# Mutating a minibinder against a Sporosarcina CheW-like domain

The target is a CheW-like domain-containing protein from Sporosarcina.

Target sequence: MNLSEKEVAGQNIFEFVEFRVGANHFGIRISQVREIIEPLPVTVIPHAPNFVKGIIQLRGDVLPLIDLKSIVGQAELENEMDNKYIVVEFGQMTAALEVSDVMQIDRINELDIESANDLYVADELPVSGVIKRSNEMILLVDFEEMIQGRFYE

Starting minibinder: MRRRRRRRRLIERLIEARRFMLDMFLLFVNSLGHGSEKKRKRVLKEFELFMGSFLDFIKRVLPDDDDDGRRVAEELRRLLKRFLRKLRRRR

This is the structural model for those sequences.
């Protein structure tokens, strides 16, 4: 049936934001990204979870700032001055992810995304897929699953 | 009459504050909660302490020029107490 081939072709384009945390390259589906911003003042609130750096205020909204370096095991910082914040929305949650750098918005055929069954970065961050490029590997991450999955650790 | 717009803004602030509370609860459970009932009690205690500090922050930083911030904090404290009571019972 040619409809299956057309559906694959029409649904084969995966758009993502490539970003870096330390030496690692990651990707997140662009539909989950609300905006990319320069760092904002961070208010540290006592008793927050260790991967929550604090809160930021963005246009009147209060968002938790999530420290991805601590989640992926790159806690020793080589450069904390050039960070970016990726504001993400998934489900009902809105949060800011602190990353080392934002590389680009890119496209790939979904058929070129390798499956990543039970693959985790530092045993914490579930990988939904792997994109291999000539000199690098991009790990597609599912932050909704990461947050919900940690309930069972 | 400007009352309708003010009430709409207050309701929106309450909805956003409640959403943030639930988001932080999920992050707390994700960070600490697994396994034993003792860990669950610790997670709830730490979350309660966090929310107390957060509510103090809301009173000080959000609107001095507007009693809505204080009203939001008080209403959220009420919701937090009910929320924690239900979770403690569900053991």
């Amino acid at each position: 049936m040619n409809l299956s081939e057309k559906e694959v072709a029409g649904q084969n384009i995966f758009e993502f934001v490539e970003f870096r945390v330390g030496a690692n390259h990651f990707g997140i589906r662009i539909s989950q990204v609300r905006e990319i911003i320069e760092p904002l003042p961070v208010t540290v609130i006592p008793h927050a979870p260790n991967f929550v750096k604090g809160i930021i205020q963005l246009r009147g909204d209060v968002l938790p700032l999530i420290d991805l370096k601590s989640i992926v095991g790159q806690a020793e910082l080589e450069n904390e001055m050039d960070n970016k914040y990726i504001v993400v929305e998934f489900g009902q949650m809105t949060a800011a992810l602190e990353v080392s750098d934002v590389m680009q918005i890119d496209r790939i055929n979904e058929l070129d995304i390798e499956s990543a069954n039970d693959l985790y970065v530092a045993d914490e961050l579930p990988v939904s897929g792997v994109i291999k490029r000539s000199n690098e590997m991009i790990l597609l991450v599912d932050f909704e699953e990461m947050i919900q999955g940690r309930f069972y650790e | 009459m400007r009352r309708r717009r003010r009430r709409r803004r207050l309701i929106e602030r309450l909805i956003e504050a409640r959403r943030f509370m639930l988001d932080m609860f999920l992050l707390f459970v994700n960070s600490l909660g697994h396994g034993s009932e003792k860990k669950r009690k610790r997670v709830l205690k730490e979350f309660e302490l966090f929310m107390g500090s957060f509510l103090d922050f809301i009173k000080r930083v959000l609107p001095d020029d507007d009693d809505d911030g204080r009203r939001v904090a008080e209403e959220l404290r009420r919701l937090l107490k009910r929320f924690l009571r239900k979770l403690r019972r569900r053991r």

All structures and changes in binding described here come from computation, not from experiment.

## Candidate 1: F28Y and M51A

F28, in the binder's first helix, rests against the target loop residues H47, A48 and P49. M51, in the second helix, has no consistent contact with the target. The candidate is predicted to bind more weakly than its parent, the best design so far, and both mutations are dropped.

No reliable binding pose emerges. The added hydroxyl might fit poorly, or shortening M51 might loosen the binder's own packing, but this pair cannot separate the two effects.

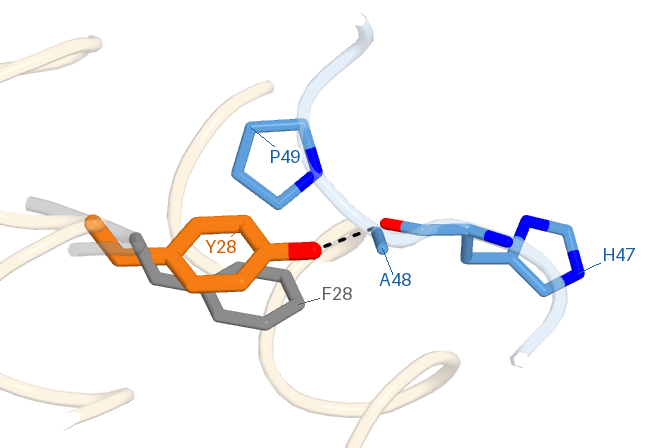
F28Y beside target H47, A48 and P49, with the old side chain in gray, the new one in orange and target residues in blue. Dashes in these pictures mark polar contacts in a single prediction; the text follows the consensus of the predictions, so the two can differ.

## Candidate 2: R19Q and L26Y

Both positions lie in the first helix, where R19 grazes target Q92 and L26 lies against target F151. The calculation treats the pair as tolerated, with about the same binding, and the parent stays.

Q19 forms a hydrogen bond to the backbone of target Q92, while Y26 leaves F151 and only brushes target Y152. A polar gain may offset a hydrophobic loss, or neither may matter much.

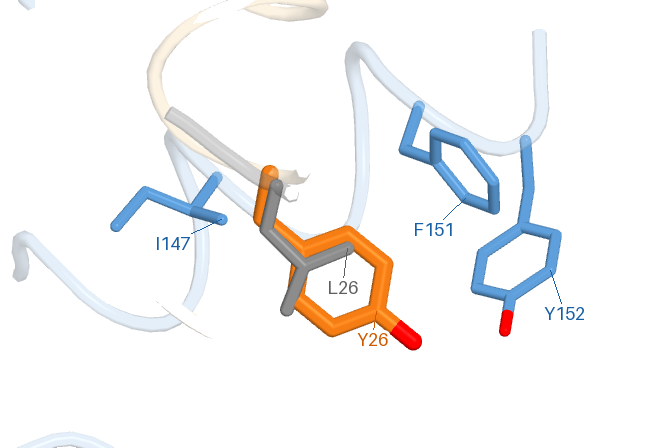
L26Y with target I147, F151 and Y152.

## Candidate 3: S31D and H34T

S31, late in the first helix, sits against target P49 and F51. H34, in the following loop, touches target E153. This candidate is expected to be a weaker binder and is set aside.

Its placement on the target is uncertain. Aspartate would bring a charge next to two nonpolar side chains, a plausible cost, although H34T could also contribute.

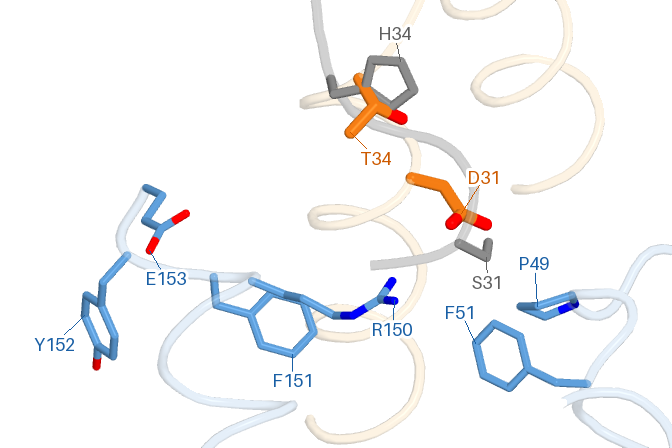
S31D and H34T with target P49, F51, R150, F151, Y152 and E153.

## Candidate 4: F50M

F50, in the second helix, covers target I45, H47 and A48. Methionine here is predicted to be damaging, so phenylalanine remains.

The model no longer settles on a dependable complex. Methionine is hydrophobic too, which suggests that this target loop needs more than a nonpolar partner, probably the broad, rigid face of the phenyl ring.

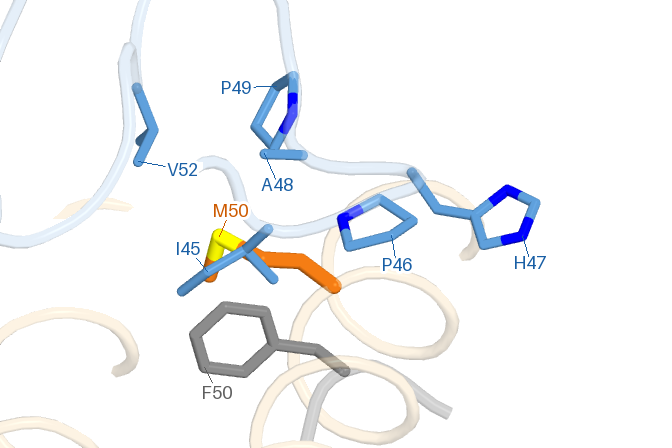
F50M with the target stretch from I45 to P49, and V52.

## Candidate 5: E16P

E16, in the first helix, lies close to another negative charge, target D61. Predicted binding is essentially unchanged with proline, and the mutation is not adopted.

P16 makes only a glancing contact with D61. Either the repulsion is minor, or its relief is cancelled by proline's tendency to disturb a helix.

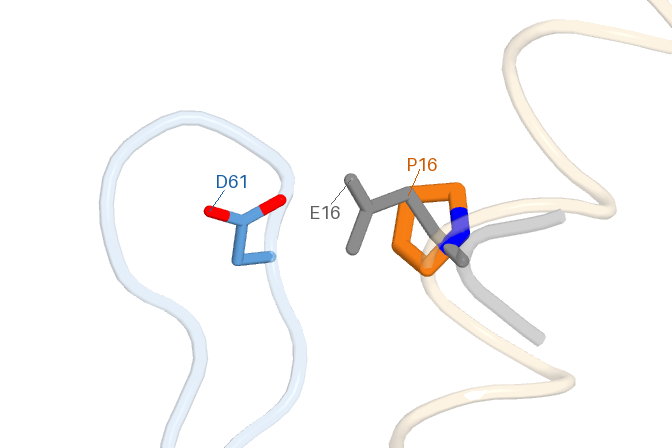
E16P next to target D61.

## Candidate 6: M24R and L62R

M24, in the first helix, leans on target P64. L62, in a binder loop, has no lasting target contact. The double mutation is disfavored by the calculation, leaving the parent in place.

No convincing pose is found. Arginine at 24 would push a charge into a nonpolar patch, while arginine at 62 could unsettle the binder's fold. Either might be responsible.

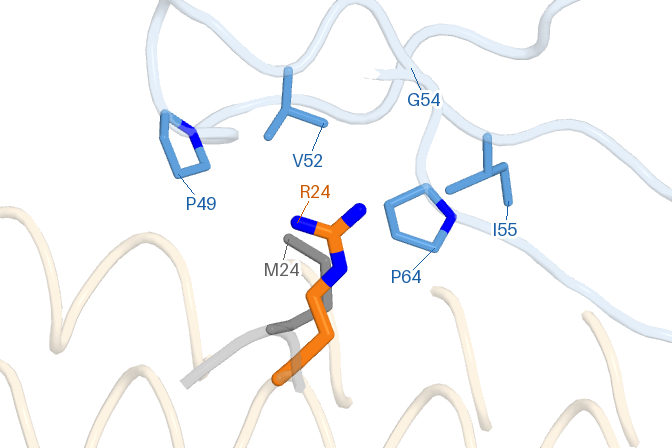
M24R, with the variant laid onto the parent's pose, near target P49, V52, G54, I55 and P64.

## Candidate 7: E16I

The binder's E16, near target D61, now becomes isoleucine. The result is predicted to bind more weakly, and E16 is retained.

The complex cannot be modelled with confidence, so contacts offer no explanation. Proline and isoleucine both remove the negative charge without a predicted gain, suggesting that this repulsion is not what limits the design.

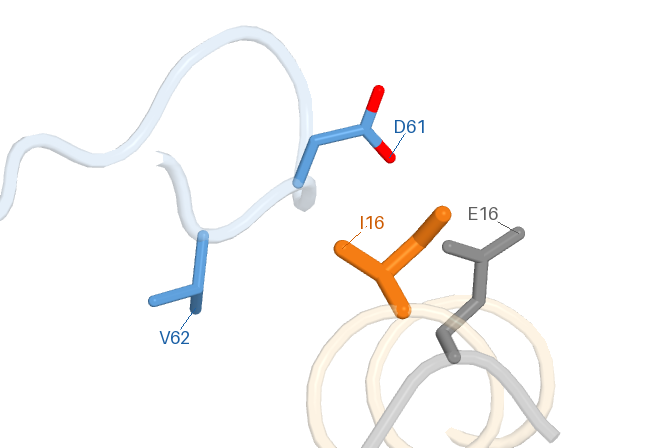
E16I with target D61 and V62.

## Candidate 8: L26A and L49K

L26 contacts target F151 from the first helix, and L49 contacts target H47 from the second. The candidate is expected to bind about as well as the parent, which is kept.

A26 just reaches target I147, and K49 still lies against H47, presumably through the nonpolar stem of its side chain. Binder S31 loses its contact with target P49. With both tyrosine and alanine accepted in paired mutations, position 26 appears permissive.

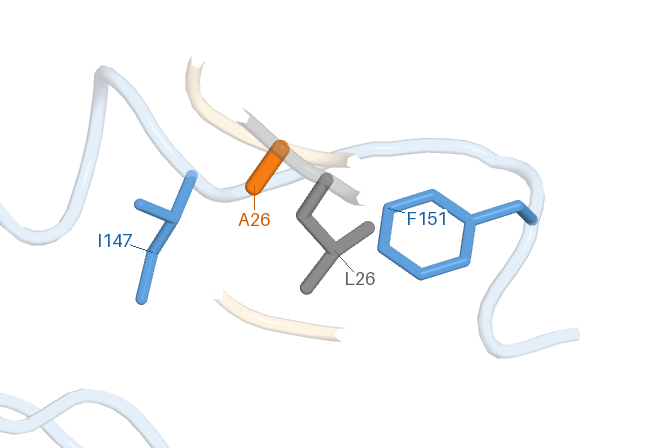
L26A with target I147 and F151.

## Candidate 9: D23T and A73L

D23, in the first helix, presses against target M93. A73, in the third helix, makes no regular contact with the target. Together the mutations are predicted to be advantageous, and this candidate becomes the parent.

T23 keeps the M93 contact, and L73 remains off the interface. Elsewhere, binder F50 gains target P49, and binder R90 forms a hydrogen bond to the backbone of target F151. Binder L27, F28 and S31 lose their contacts with target P64, A48 and P49, respectively. Uncharged threonine may suit the neighboring methionine better than aspartate does, and leucine may steady the binder's helices. Neither mutation can be credited alone.

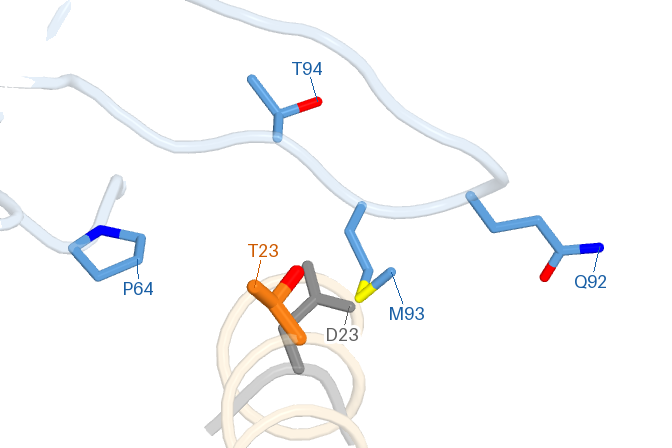
D23T with target P64, Q92, M93 and T94.

## Candidate 10: F20L and L27M

In the first helix, F20 spans the target strand residues I55, V62, L63 and P64, while L27 meets target F51. This pair is predicted to bind far more weakly and is discarded.

There is no trustworthy pose to inspect. Leucine probably cannot cover the hydrophobic surface that the ring of F20 does, although the more flexible methionine at 27 may share the blame.

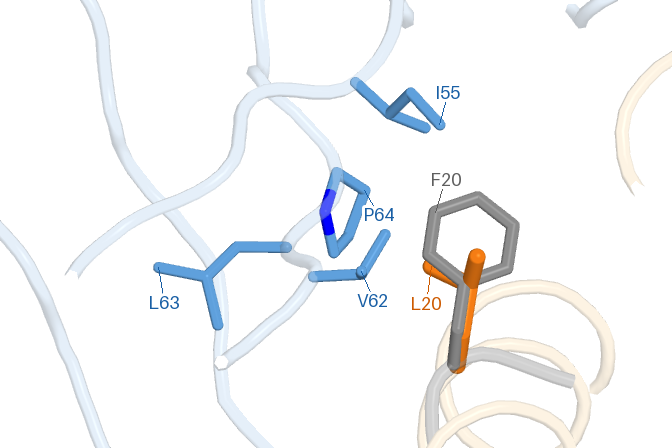
F20L with target I55, V62, L63 and P64.

## Candidate 11: R13L and F50L

Binder R13, in the first helix, skims target G60. Binder F50 lies across target I45, H47, A48 and P49. The calculation disfavors the candidate, so the parent is unchanged.

L13 has no persistent target contact. L50 holds I45 and A48 but lets go of H47 and P49, and binder F57 also loses I45. Reduced coverage of the loop is a likely cause, consistent with F50M, though R13L may play a part.

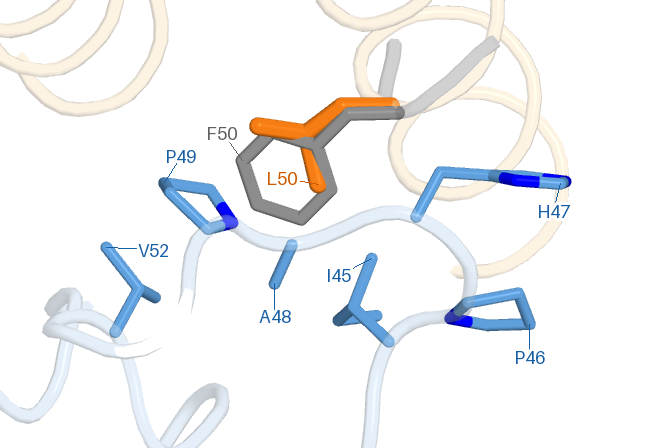
F50L with the target stretch from I45 to P49, and V52.

## Candidate 12: F28L and F50H

These binder phenylalanines share one target loop, with F28 on P49 and F50 on I45, H47, A48 and P49. The candidate is expected to be a much weaker binder, and neither mutation is kept.

The calculation yields no credible pose. Histidine is aromatic but smaller and more polar than phenylalanine, so the result fits a need for a large hydrophobic ring at 50. Losing the ring at 28 may add to the damage.

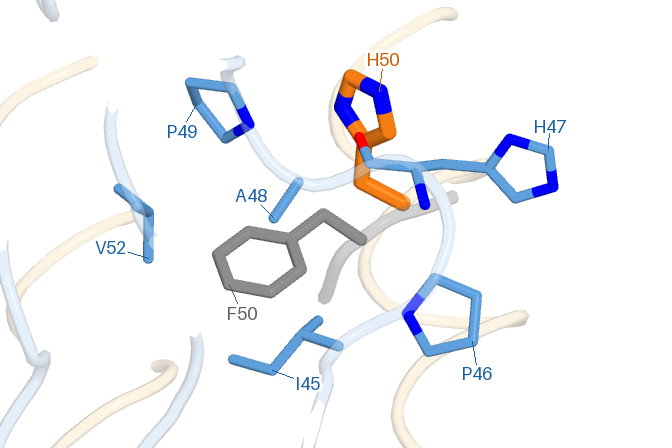
F50H with the target stretch from I45 to P49, and V52.

## Candidate 13: F28Y

Binder F28, which touches target P49 in this parent, is changed to tyrosine on its own. The candidate is predicted to bind more tightly and takes over as the parent.

Y28 stays on P49, and binder R90 loses its hydrogen bond to the backbone of target F151. These contacts do not explain the gain. The predicted loss in candidate 1 may therefore stem from M51A, but that parent also lacked D23T and A73L, so the background could matter.

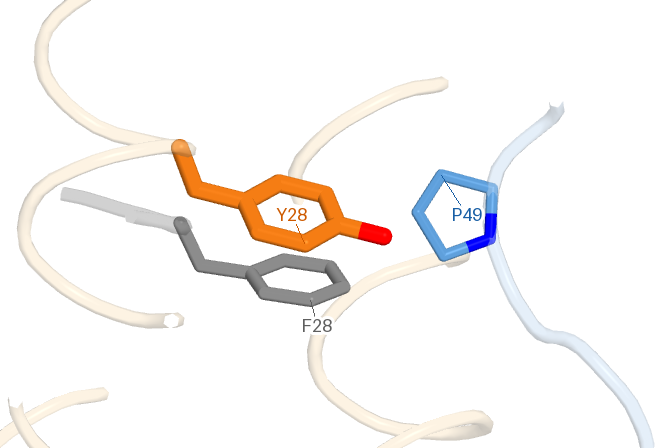
F28Y against target P49.

## Candidate 14: G33R and H34R

G33 ends the binder's first helix and H34 begins the next loop. Neither contacts the target consistently in this parent. The two arginines are favored by the calculation and are carried forward.

R33 lies against target R150 despite their like charges, and R34 lightly touches target D123. Binder N30 gains a hydrogen bond to the D123 backbone and a contact with target M146, while binder R19 forms a salt bridge with target E89. Positive charge may suit the acidic target loop containing D123 and E124, and replacing glycine may firm up the helix end. The individual contributions are unresolved.

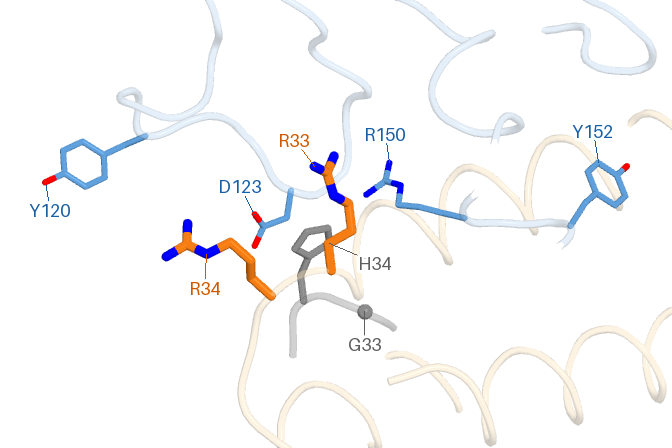
G33R and H34R with target Y120, D123, R150 and Y152.

## Candidate 15: N30F

N30, in the first helix, touches target M146 and forms a hydrogen bond to the backbone of target D123. With phenylalanine here, the design is expected to be a stronger binder, and the mutation is kept.

F30 gives up the hydrogen bond but nestles against target D123, E124, L125, P126 and M146. Binder R33 now bonds to the D123 backbone instead. Binder R19 moves its salt bridge from target E89 to D61, binder L22 gains target M93, and binder F54 loses target I55. The ring probably fills a partly hydrophobic hollow that asparagine leaves open.

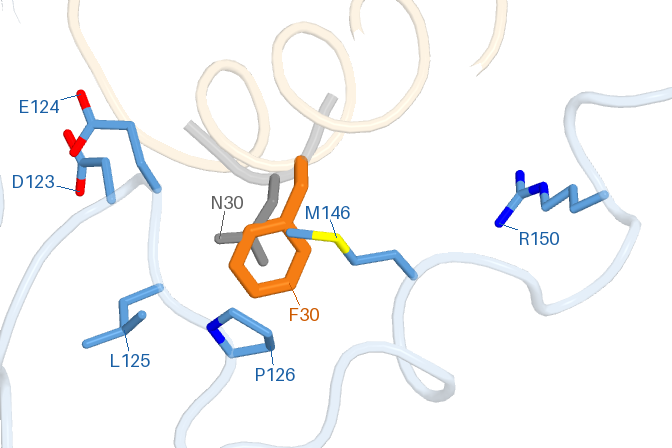
N30F with target D123, E124, L125, P126, M146 and R150.

## The resulting design

The best design overall is candidate 15, carrying D23T, F28Y, N30F, G33R, H34R and A73L. It is predicted to bind far more tightly than the starting minibinder, with a confidently modelled interface.

Final sequence: MRRRRRRRRLIERLIEARRFMLTMFLLYVFSLRRGSEKKRKRVLKEFELFMGSFLDFIKRVLPDDDDDGRRVLEELRRLLKRFLRKLRRRR

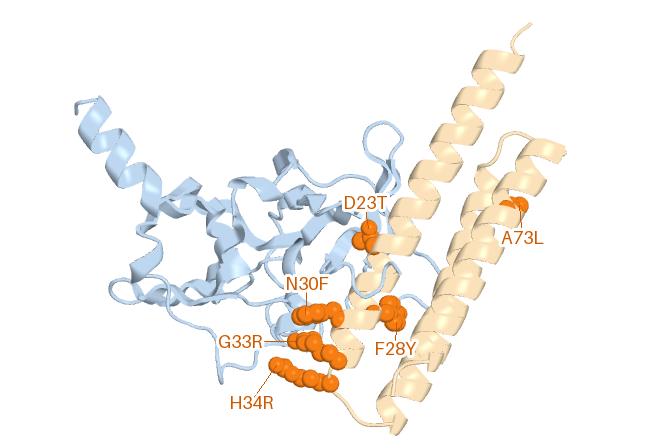
The whole final complex, with the target in pale blue, the binder in pale orange and side chains that differ from the start as orange spheres.

## What the target wants from a binder

The predictions favor large hydrophobic rings at three sites. Binder F50 covers the target loop from I45 to P49, with Y28 also on P49 and F57 on target T43, I45 and I55. Binder F20 covers target I55, V62, L63 and P64. Binder F30 fits between the target's D123 to P126 loop and M146. Single mutations support F50, F30 and, in the later background, Y28, whereas the case for F20 rests on a paired change.

Between these sites, the models favor uncharged side chains: binder T23 on target M93, and binder M24 and L27 around target F51. Positive residues appear to suit the acidic surroundings, with binder R19 pairing with target D61, binder K39 pairing with target D123, and binder R33 reaching the D123 backbone. Positions 26 and 49 seem to allow variety.

The calculations argue against methionine, leucine or histidine at binder position 50 and against isoleucine at 16. With less certainty, because each comes with a second mutation, they also discourage shrinking F20, removing the ring at 28, or introducing arginine at 24 or aspartate at 31.